Interviewer: An arginine stands out among glutamates and small or greasy residues on a mostly helical face of our target, a bacterial HAD-superfamily hydrolase (subfamily IA, variant 3).

The target's sequence is: MSNPSSAKWGALFDWDGVIIDSSTHHEESWERLAREIAKPLPEGHFKMSFGRKNEFIIPEILDWTKEETRIRELSLRKEALYREVVAERGVEPLPGVRTWLDRLREAGIPCAIGSSTHLANIQLSLGMIGLGEYFSAMVTSEDVKHGKPHPDVFLTAAAKLGAEPTRCVVFEDALVGIQAARAGGMKVVGVATTHPPEELAMADVVVHRLDELQVAQLTALFA

The binder starts as this nanobody: QVQLQESGGGLVQPGGSLRLSCAASGFTFSKAVMYWVRQAPEKGLEWVSTIFPDGDSIYYKDSVKGRFTVSRDNAKNTLYLQMNSLKPEDAAQYYCAKETKNGIISPANSGSRGQGTQVTVSS

Structure prediction before any mutation:
């Protein structure tokens, strides 16, 4: 019998680069959009975009437009292209993800998604990889006004789980996502899928794969 | 209670066609993302296609693109899969599935799929 009051915490997962192996799909979708509208992609744009919402990327990183209606149109089109790439190439869970989700479920740790991507992207990917039963809640770009590094996405996910932010662990591969977790008063595991582990040093724990983790290790963060 | 009932499977020769239907009840079909998945003997479930509520956002596994067409009739609460140019590797039990409650989706692992319909392709 578990001791839920002393062991309970909430697990909040970024999606891209944490649950699914989708970096190249996203990069291709920006390349397709740029070609479609004949706009340049600045050098280094993709690395700078990790973890951010399209409403930041399009005007601030890409400098394509500042007009809100046009930003929304381009954002919707970019994610439609992303879904086409995902359907063409397929997408897989990252290695070790299912094992880690199984451990959390067995320990009674509730899980939620907190992502900068669009809802339809996750709906497509979950249908392809079949991991939806592990998650009790989902927060996507549409649910929040402010994107990472603002903590809004993870604070909203914690609220949907009924968990205190100070009793949550965020799983993130992006620097702005780690910053968002810390700004929300949360513990954070950096997952070195898109960045080398030394670039994630501000996280409480850094791993290459989620199955390197044990539940007791993370529970100890709240001691 | 969610109910999904697949029909239209059968035996065809390579190059043949079949049309599968999925009758849905117990949920708001017109608002649900719907899926076709399949399972061959000794294999896991494999995603085939996704169709969004608008009927225009449709995605296919690459190996079936151009040969399979998914559609939905929201007035009849029915999902369809037209399968043309069938190949031996398409032989499987085919299931329709719906997204789960609260937007969390697991068509392969939820009680939100039907009993399936068998497609057999014999040379």
């Amino acid at each position: 019998m578990s001791n839920p009051s002393s062991a309970k915490w909430g697990a909040l997962f970024d999606w891209d680069g944490v649950i699914i192996d989708s970096s190249t799909h996203h990069e291709e979708s920006w390349e397709r959009l740029a070609r479609e509208i004949a706009k340049p992609l600045p050098e280094g744009h993709f690395k700078m975009s990790f973890g951010r919402k399209n409403e930041f990327i399009i005007p601030e990183i890409l400098d394509w437009t500042k007009e809100e209606t046009r930003i929304r149109e381009l954002s919707l089109r970019k994610e439609a292209l992303y879904r086409e790439v995902v359907a063409e190439r397929g997408v897989e869970p990252l290695p070790g993800v299912r094992t880690w989700l199984d451990r959390l479920r067995e320990a009674g740790i509730p899980c939620a998604i907190g992502s900068s991507t669009h809802l339809a992207n996750i709906q497509l990917s979950l249908g392809m990889i079949g991991l939806g039963e592990y998650f009790s809640a989902m927060v996507t770009s549409e649910d929040v006004k402010h994107g990472k590094p603002h903590p809004d996405v993870f604070l909203t996910a914690a609220a949907k789980l009924g968990a205190e932010p100070t009793r949550c662990v965020v799983f993130e591969d992006a620097l702005v996502g780690i910053q968002a977790a810390r700004a929300g008063g949360m513990k954070v595991v950096g997952v070195a899928t898109t960045h080398p582990p030394e670039e994630l040093a501000m996280a409480d724990v850094v791993v290459h794969r989620l199955d390197e983790l044990q539940v007791a290790q993370l529970t100890a963060l709240f001691a | 209670q969610v109910q999904l009932q697949e029909s239209g499977g059968g035996l065809v020769q390579p190059g043949g066609s079949l049309r599968l239907s999925c009758a849905a009840s117990g949920f708001t079909f017109s608002k649900a993302v719907m899926y076709w998945v399949r399972q061959a003997p000794e294999k896991g479930l494999e995603w085939v296609s996704t169709i969004f509520p608008d009927g225009d956002s449709i995605y296919y596994k690459d190996s079936v693109k151009g040969r399979f067409t998914v559609s939905r009739d929201n007035a009849k609460n029915t999902l369809y899969l037209q399968m043309n140019s069938l190949k031996p590797e398409d032989a499987a039990q085919y299931y329709c599935a719906k997204e789960t409650k609260n937007g969390i989706i697991s068509p392969a692992n939820s009680g939100s799929r039907g009993q399936g319909t068998q497609v057999t392709v014999s040379s």

How do they meet?

Designer: All structures and binding effects here are computed predictions, with none measured experimentally. Numbering is sequential along each chain, not by antibody convention. Binder Y59, in CDR2, hydrogen-bonds to that arginine, R83, and lies against target E84, A87 and L124. Binder Y35 and E99 hydrogen-bond to target Q123, while CDR3 covers target residues between L126 and M138. This design is our reference until a candidate outranks it.

Interviewer: What does S106R do in CDR3?

Designer: It ranks about level. Serine rests against target G132 and E133, whereas arginine only grazes E133, and binder I105 loses its backbone hydrogen bond to G132. Those contacts seem dispensable here.

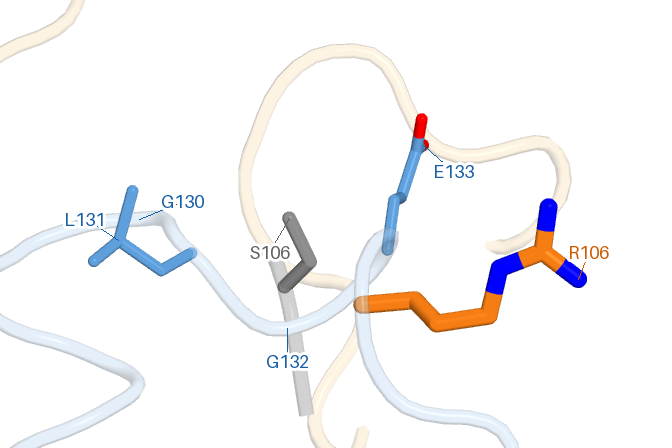
S106R beside target G132 and E133, with the old side chain gray, the new one orange and target residues blue. Here and below, any dashes link polar atoms that lie close in one sampled model; the discussion ignores those that don't recur across predictions.

Interviewer: And S106G, P107L and N109I together?

Designer: Predicted affinity hardly moves. Leucine takes over proline's contact with target G127, but positions 106 and 109 disengage. Binder I104 loses target A137 and M138, and I105 loses its backbone bond. The contacts don't explain why this costs so little.

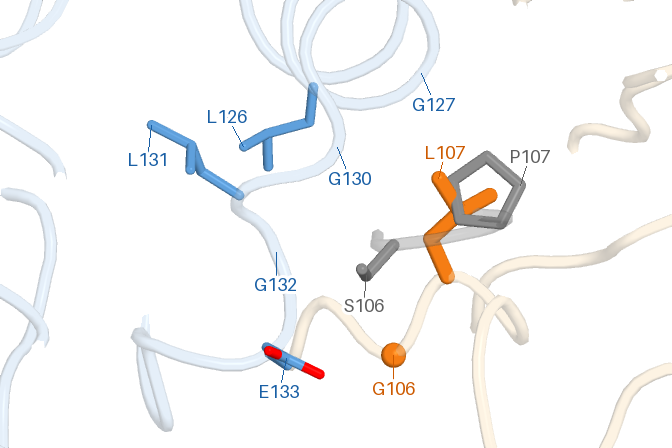
P107L and S106G near target G127, G132 and E133.

Interviewer: What about Y35L in CDR1 with Y59R?

Designer: That candidate ranks far lower, with no reliable placement on the target. Both tyrosines supply hydrogen bonds in the reference, and the new arginine may repel target R83. Neither edit can be blamed separately.

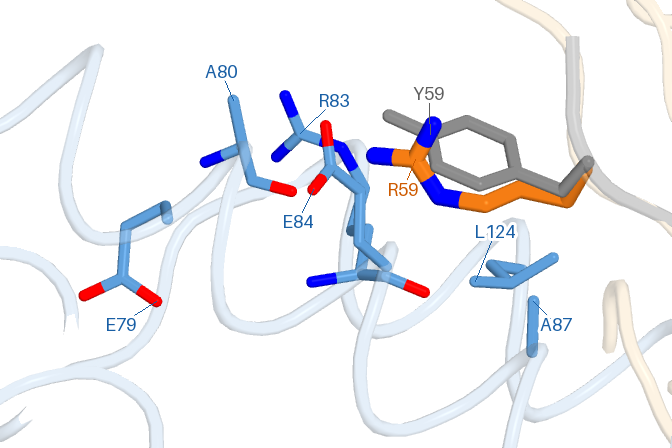
Y59R laid onto the reference pose, near target R83, E84 and L124.

Interviewer: Y59F alone?

Designer: Predicted affinity falls sharply, and the binding pose becomes uncertain. Phenylalanine keeps the ring but lacks the hydroxyl, suggesting that the hydrogen bond to target R83 matters in this reference.

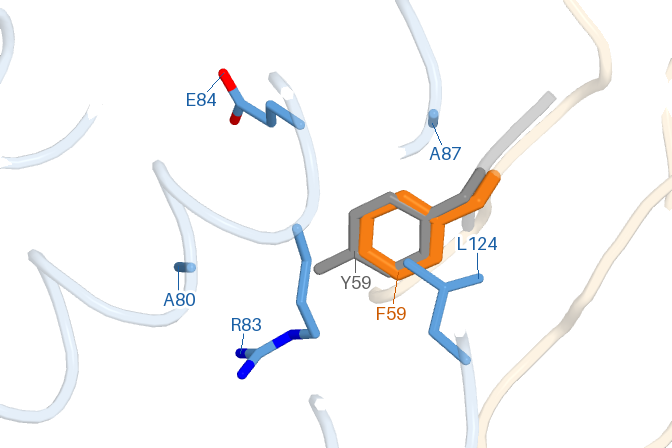
Y59F among target R83, E84, A87 and L124.

Interviewer: And Y59M?

Designer: It is computed to be strongly unfavorable, again without a trustworthy pose. Methionine is hydrophobic and flexible, but probably replaces neither the flat ring against the helices nor its hydrogen bond.

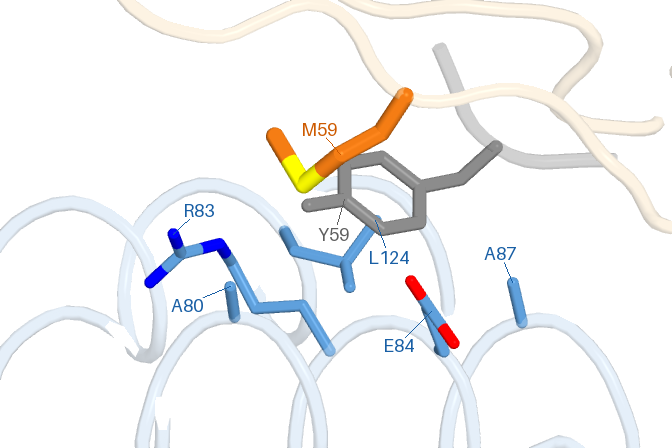
Y59M with target R83, A87 and L124.

Interviewer: How does F52E in CDR2 fare with P107T?

Designer: The modelled interface deteriorates badly, leaving no dependable contacts to read. In the reference, F52 covers target A120 and Q123, and P107 meets G127. Burying a charge in place of the ring could be costly, though threonine may contribute.

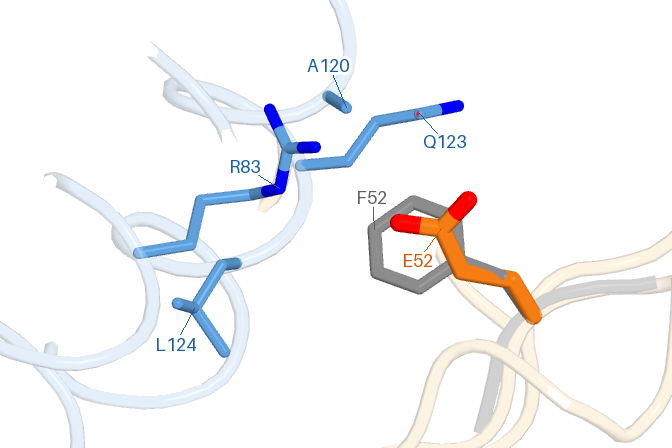
F52E overlaid on the reference pose, near target A120, Q123 and L124.

Interviewer: Suppose Y59F comes with G103F and I104P.

Designer: The candidate ranks far lower and cannot be placed with confidence. In the reference, G103 brushes target M138, and I104 nestles among G132, F135, A137 and M138. Y59F alone causes a large drop, so the CDR3 edits cannot be judged.

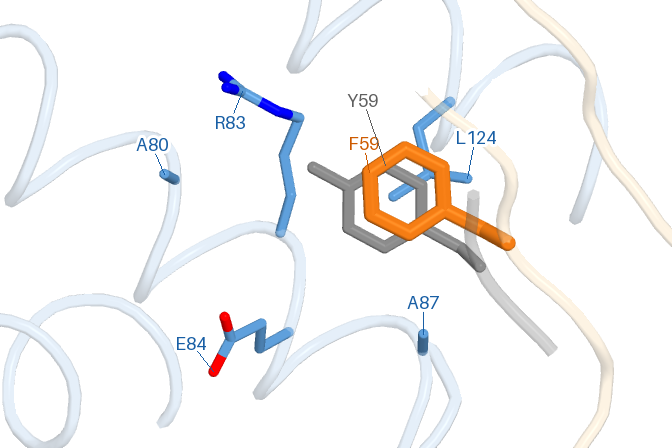
Y59F from this combination, beside target R83, E84 and L124.

Interviewer: What comes of A32N with S106L?

Designer: The ranking is essentially unchanged. Position 32 in CDR1 makes no lasting target contact either way. Leucine gives up serine's contacts with target G132 and E133, and binder I104 loses A137, so position 106 again looks tolerant.

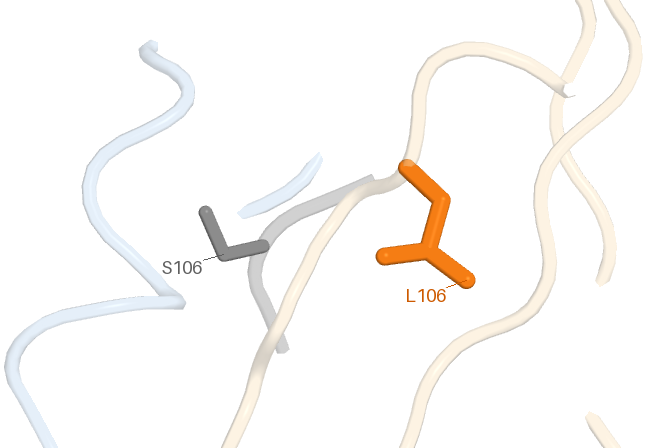
S106L with the old binder laid onto the new pose and no target residue near enough to draw.

Interviewer: Y59Q and S106F?

Designer: The modelled interaction gets much weaker, with no clear pose. Glutamine can hydrogen-bond but has no ring to lay against target A87 and L124. I suspect that edit, although S106F is not isolated.

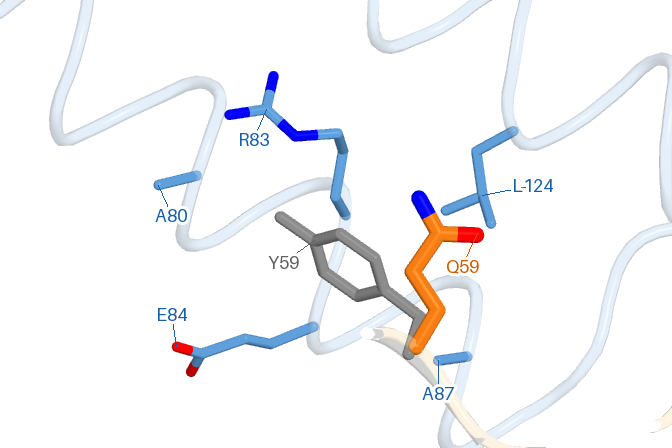
Y59Q placed on the reference pose, near target R83, A87 and L124.

Interviewer: What about Y59M, I105M and S106L?

Designer: Predicted affinity drops steeply, and the placement is unreliable. Y59M could account for that alone, so we learn little about replacing I105 against target L126.

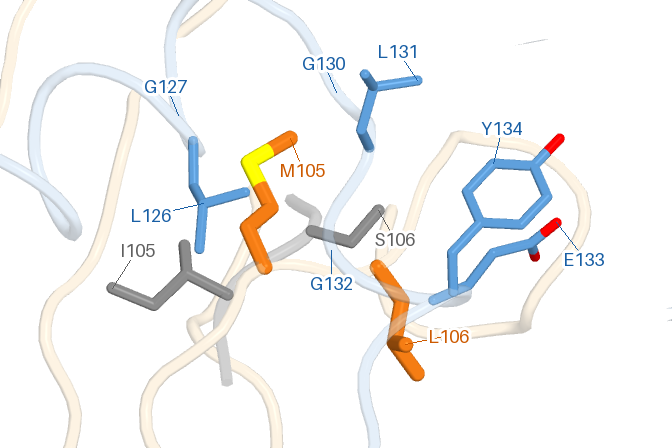
I105M and S106L near target L126, G132 and E133.

Interviewer: And S57E with I105P?

Designer: This candidate ranks far higher and becomes the reference. In CDR2, a serine without a stable partner gives way to a glutamate that forms a salt bridge with target R83. In CDR3, proline lacks a backbone NH and loses the bond to target G132, but keeps L126 and adds Q123 and G127. Binder W47 loses target G127, and S106 loses E133. Charge pairing and a stiffer loop could both help, but their shares are unknown.

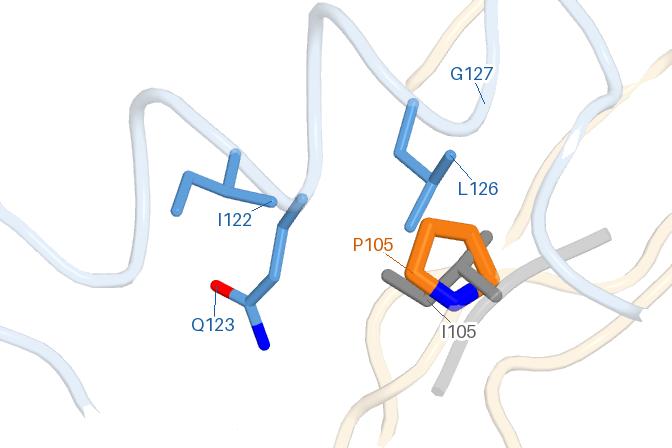
I105P beside target Q123, L126 and G127.

Interviewer: From there, what does V33I do?

Designer: It is computed to be highly unfavorable. This CDR1 valine only skims target Q123. Isoleucine makes fuller contact, while binder F52 loses its own contact with Q123. The extra carbon may crowd that spot.

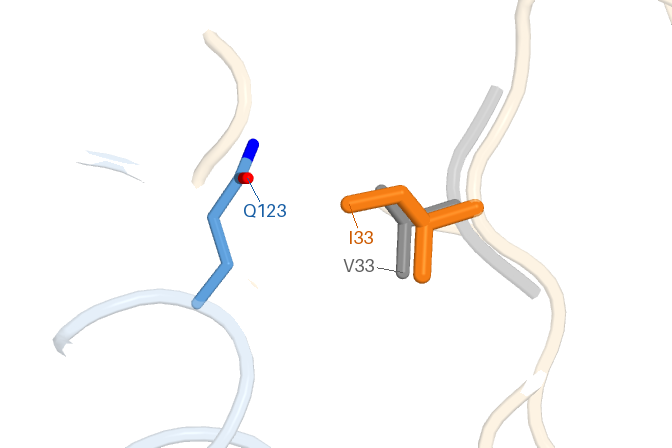
V33I next to target Q123.

Interviewer: How about N109Y?

Designer: The modelled interaction gets weaker. In the current reference, N109 sits against target E133 and hydrogen-bonds to it through the backbone. Tyrosine meets G130 instead, and binder I104 loses target S136, apparently a poor exchange.

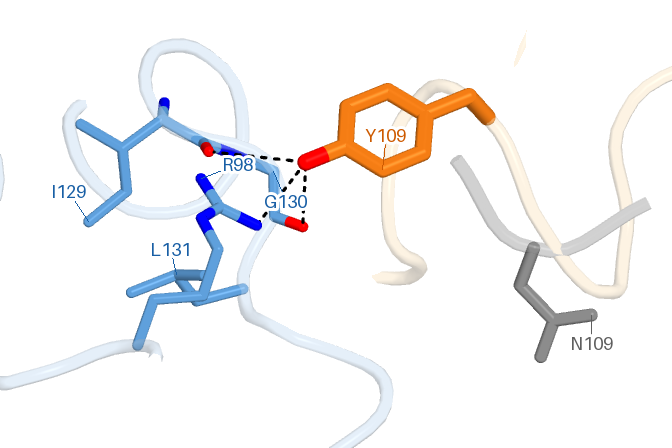
N109Y near target R98 and G130, with the old binder laid onto the new pose.

Interviewer: Y59H together with I104T?

Designer: The modelled interface deteriorates greatly. Histidine stays against target R83, A87 and L124, but loses the hydrogen bond and E84. Isoleucine fits against target G132 and F135 through M138, whereas the smaller, polar threonine only brushes L126, G132 and F135. Either loss could matter.

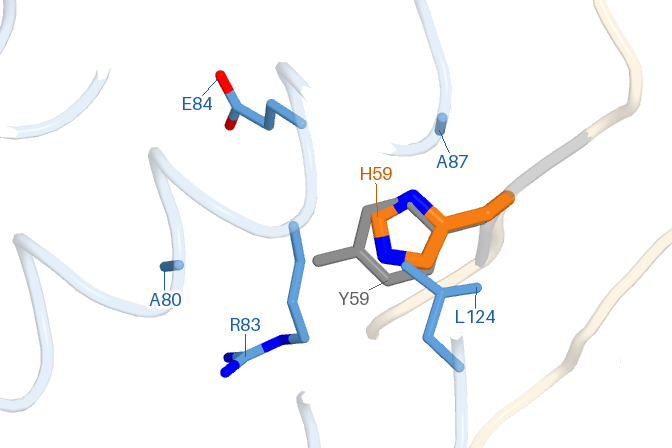
Y59H among target R83, E84, A87 and L124.

Interviewer: What happens with P107F?

Designer: Predicted affinity rises, and the edit joins the reference. Phenylalanine lies on target G127 as proline does, and glycine's lack of a side chain plausibly leaves room for a broad ring. Binder W47, S106 and A108 also gain contacts with target G127, G132 and E133, respectively.

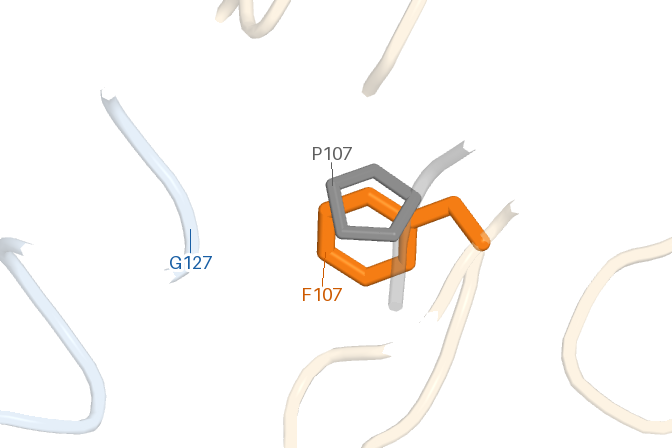
P107F beside target G127.

Interviewer: And D56E, T100N and S106N?

Designer: The modelled interface improves, so all three are carried forward. Binder positions 56 and 100 have no persistent target contact before or after. N106 keeps target G132 and adds E133, while binder P105 loses Q123. The polar amide may suit that edge, but no edit can take sole credit.

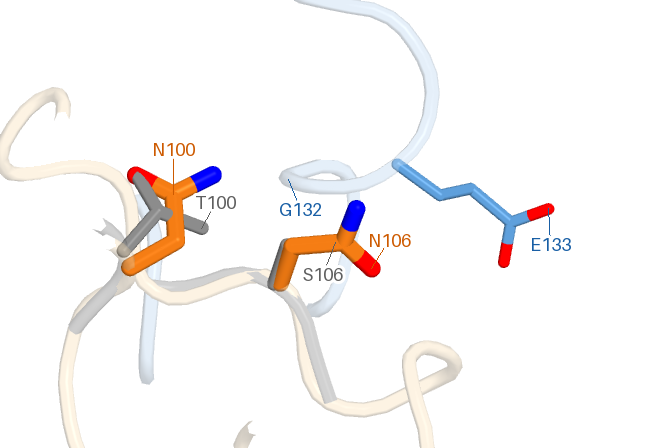
S106N and T100N with target G132 and E133.

Interviewer: What does E57D change?

Designer: It is computed to be about neutral, and the reference stays. The shorter acid keeps the salt bridge to target R83, suggesting charge matters more than reach. Binder Y35 gains contact with target G127, and G103 a backbone hydrogen bond to Q123, without evident benefit.

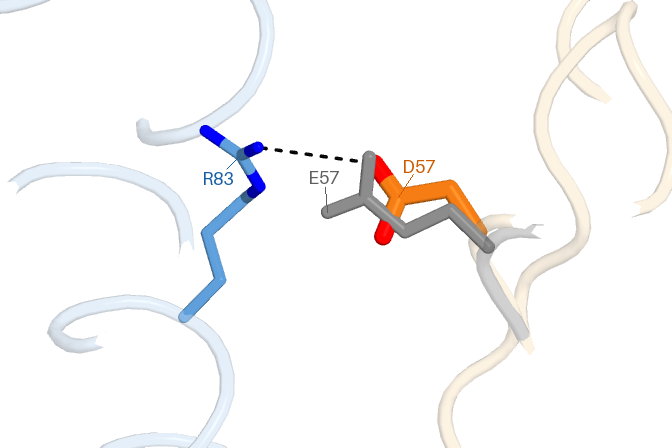
E57D beside target R83.

Interviewer: Which design ranks highest overall?

Designer: The one carrying D56E, S57E, T100N, I105P, S106N and P107F. It ranks far above the start, with a confidently predicted interface.

Its sequence is: QVQLQESGGGLVQPGGSLRLSCAASGFTFSKAVMYWVRQAPEKGLEWVSTIFPDGEEIYYKDSVKGRFTVSRDNAKNTLYLQMNSLKPEDAAQYYCAKENKNGIPNFANSGSRGQGTQVTVSS

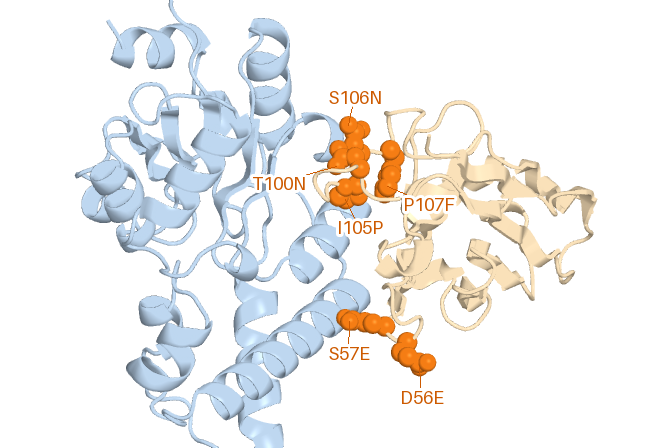
The final complex, with the target pale blue, the binder pale orange and side chains that differ from the start as orange spheres.

Interviewer: So what does this target want from a binder?

Designer: The predictions favor an acid at binder position 57 and tyrosine at 59, both facing target R83. Every candidate replacing Y59 ranks far lower, although the final model shows its packing without the hydrogen bond. Around target Q123, they favor keeping the hydrogen bonds from Y35 and E99, with compact V33 and aromatic F52 nearby. The target's L126 to M128 stretch takes the rings of binder W47, P105 and F107. Hydrophobic I104 covers target F135 through M138, and the more tolerant position 106 suits asparagine.

They argue against enlarging V33 to isoleucine or putting tyrosine at 109. A charge at 52, leucine at 35, and proline or threonine at 104 also look risky, though that evidence comes only from combined edits.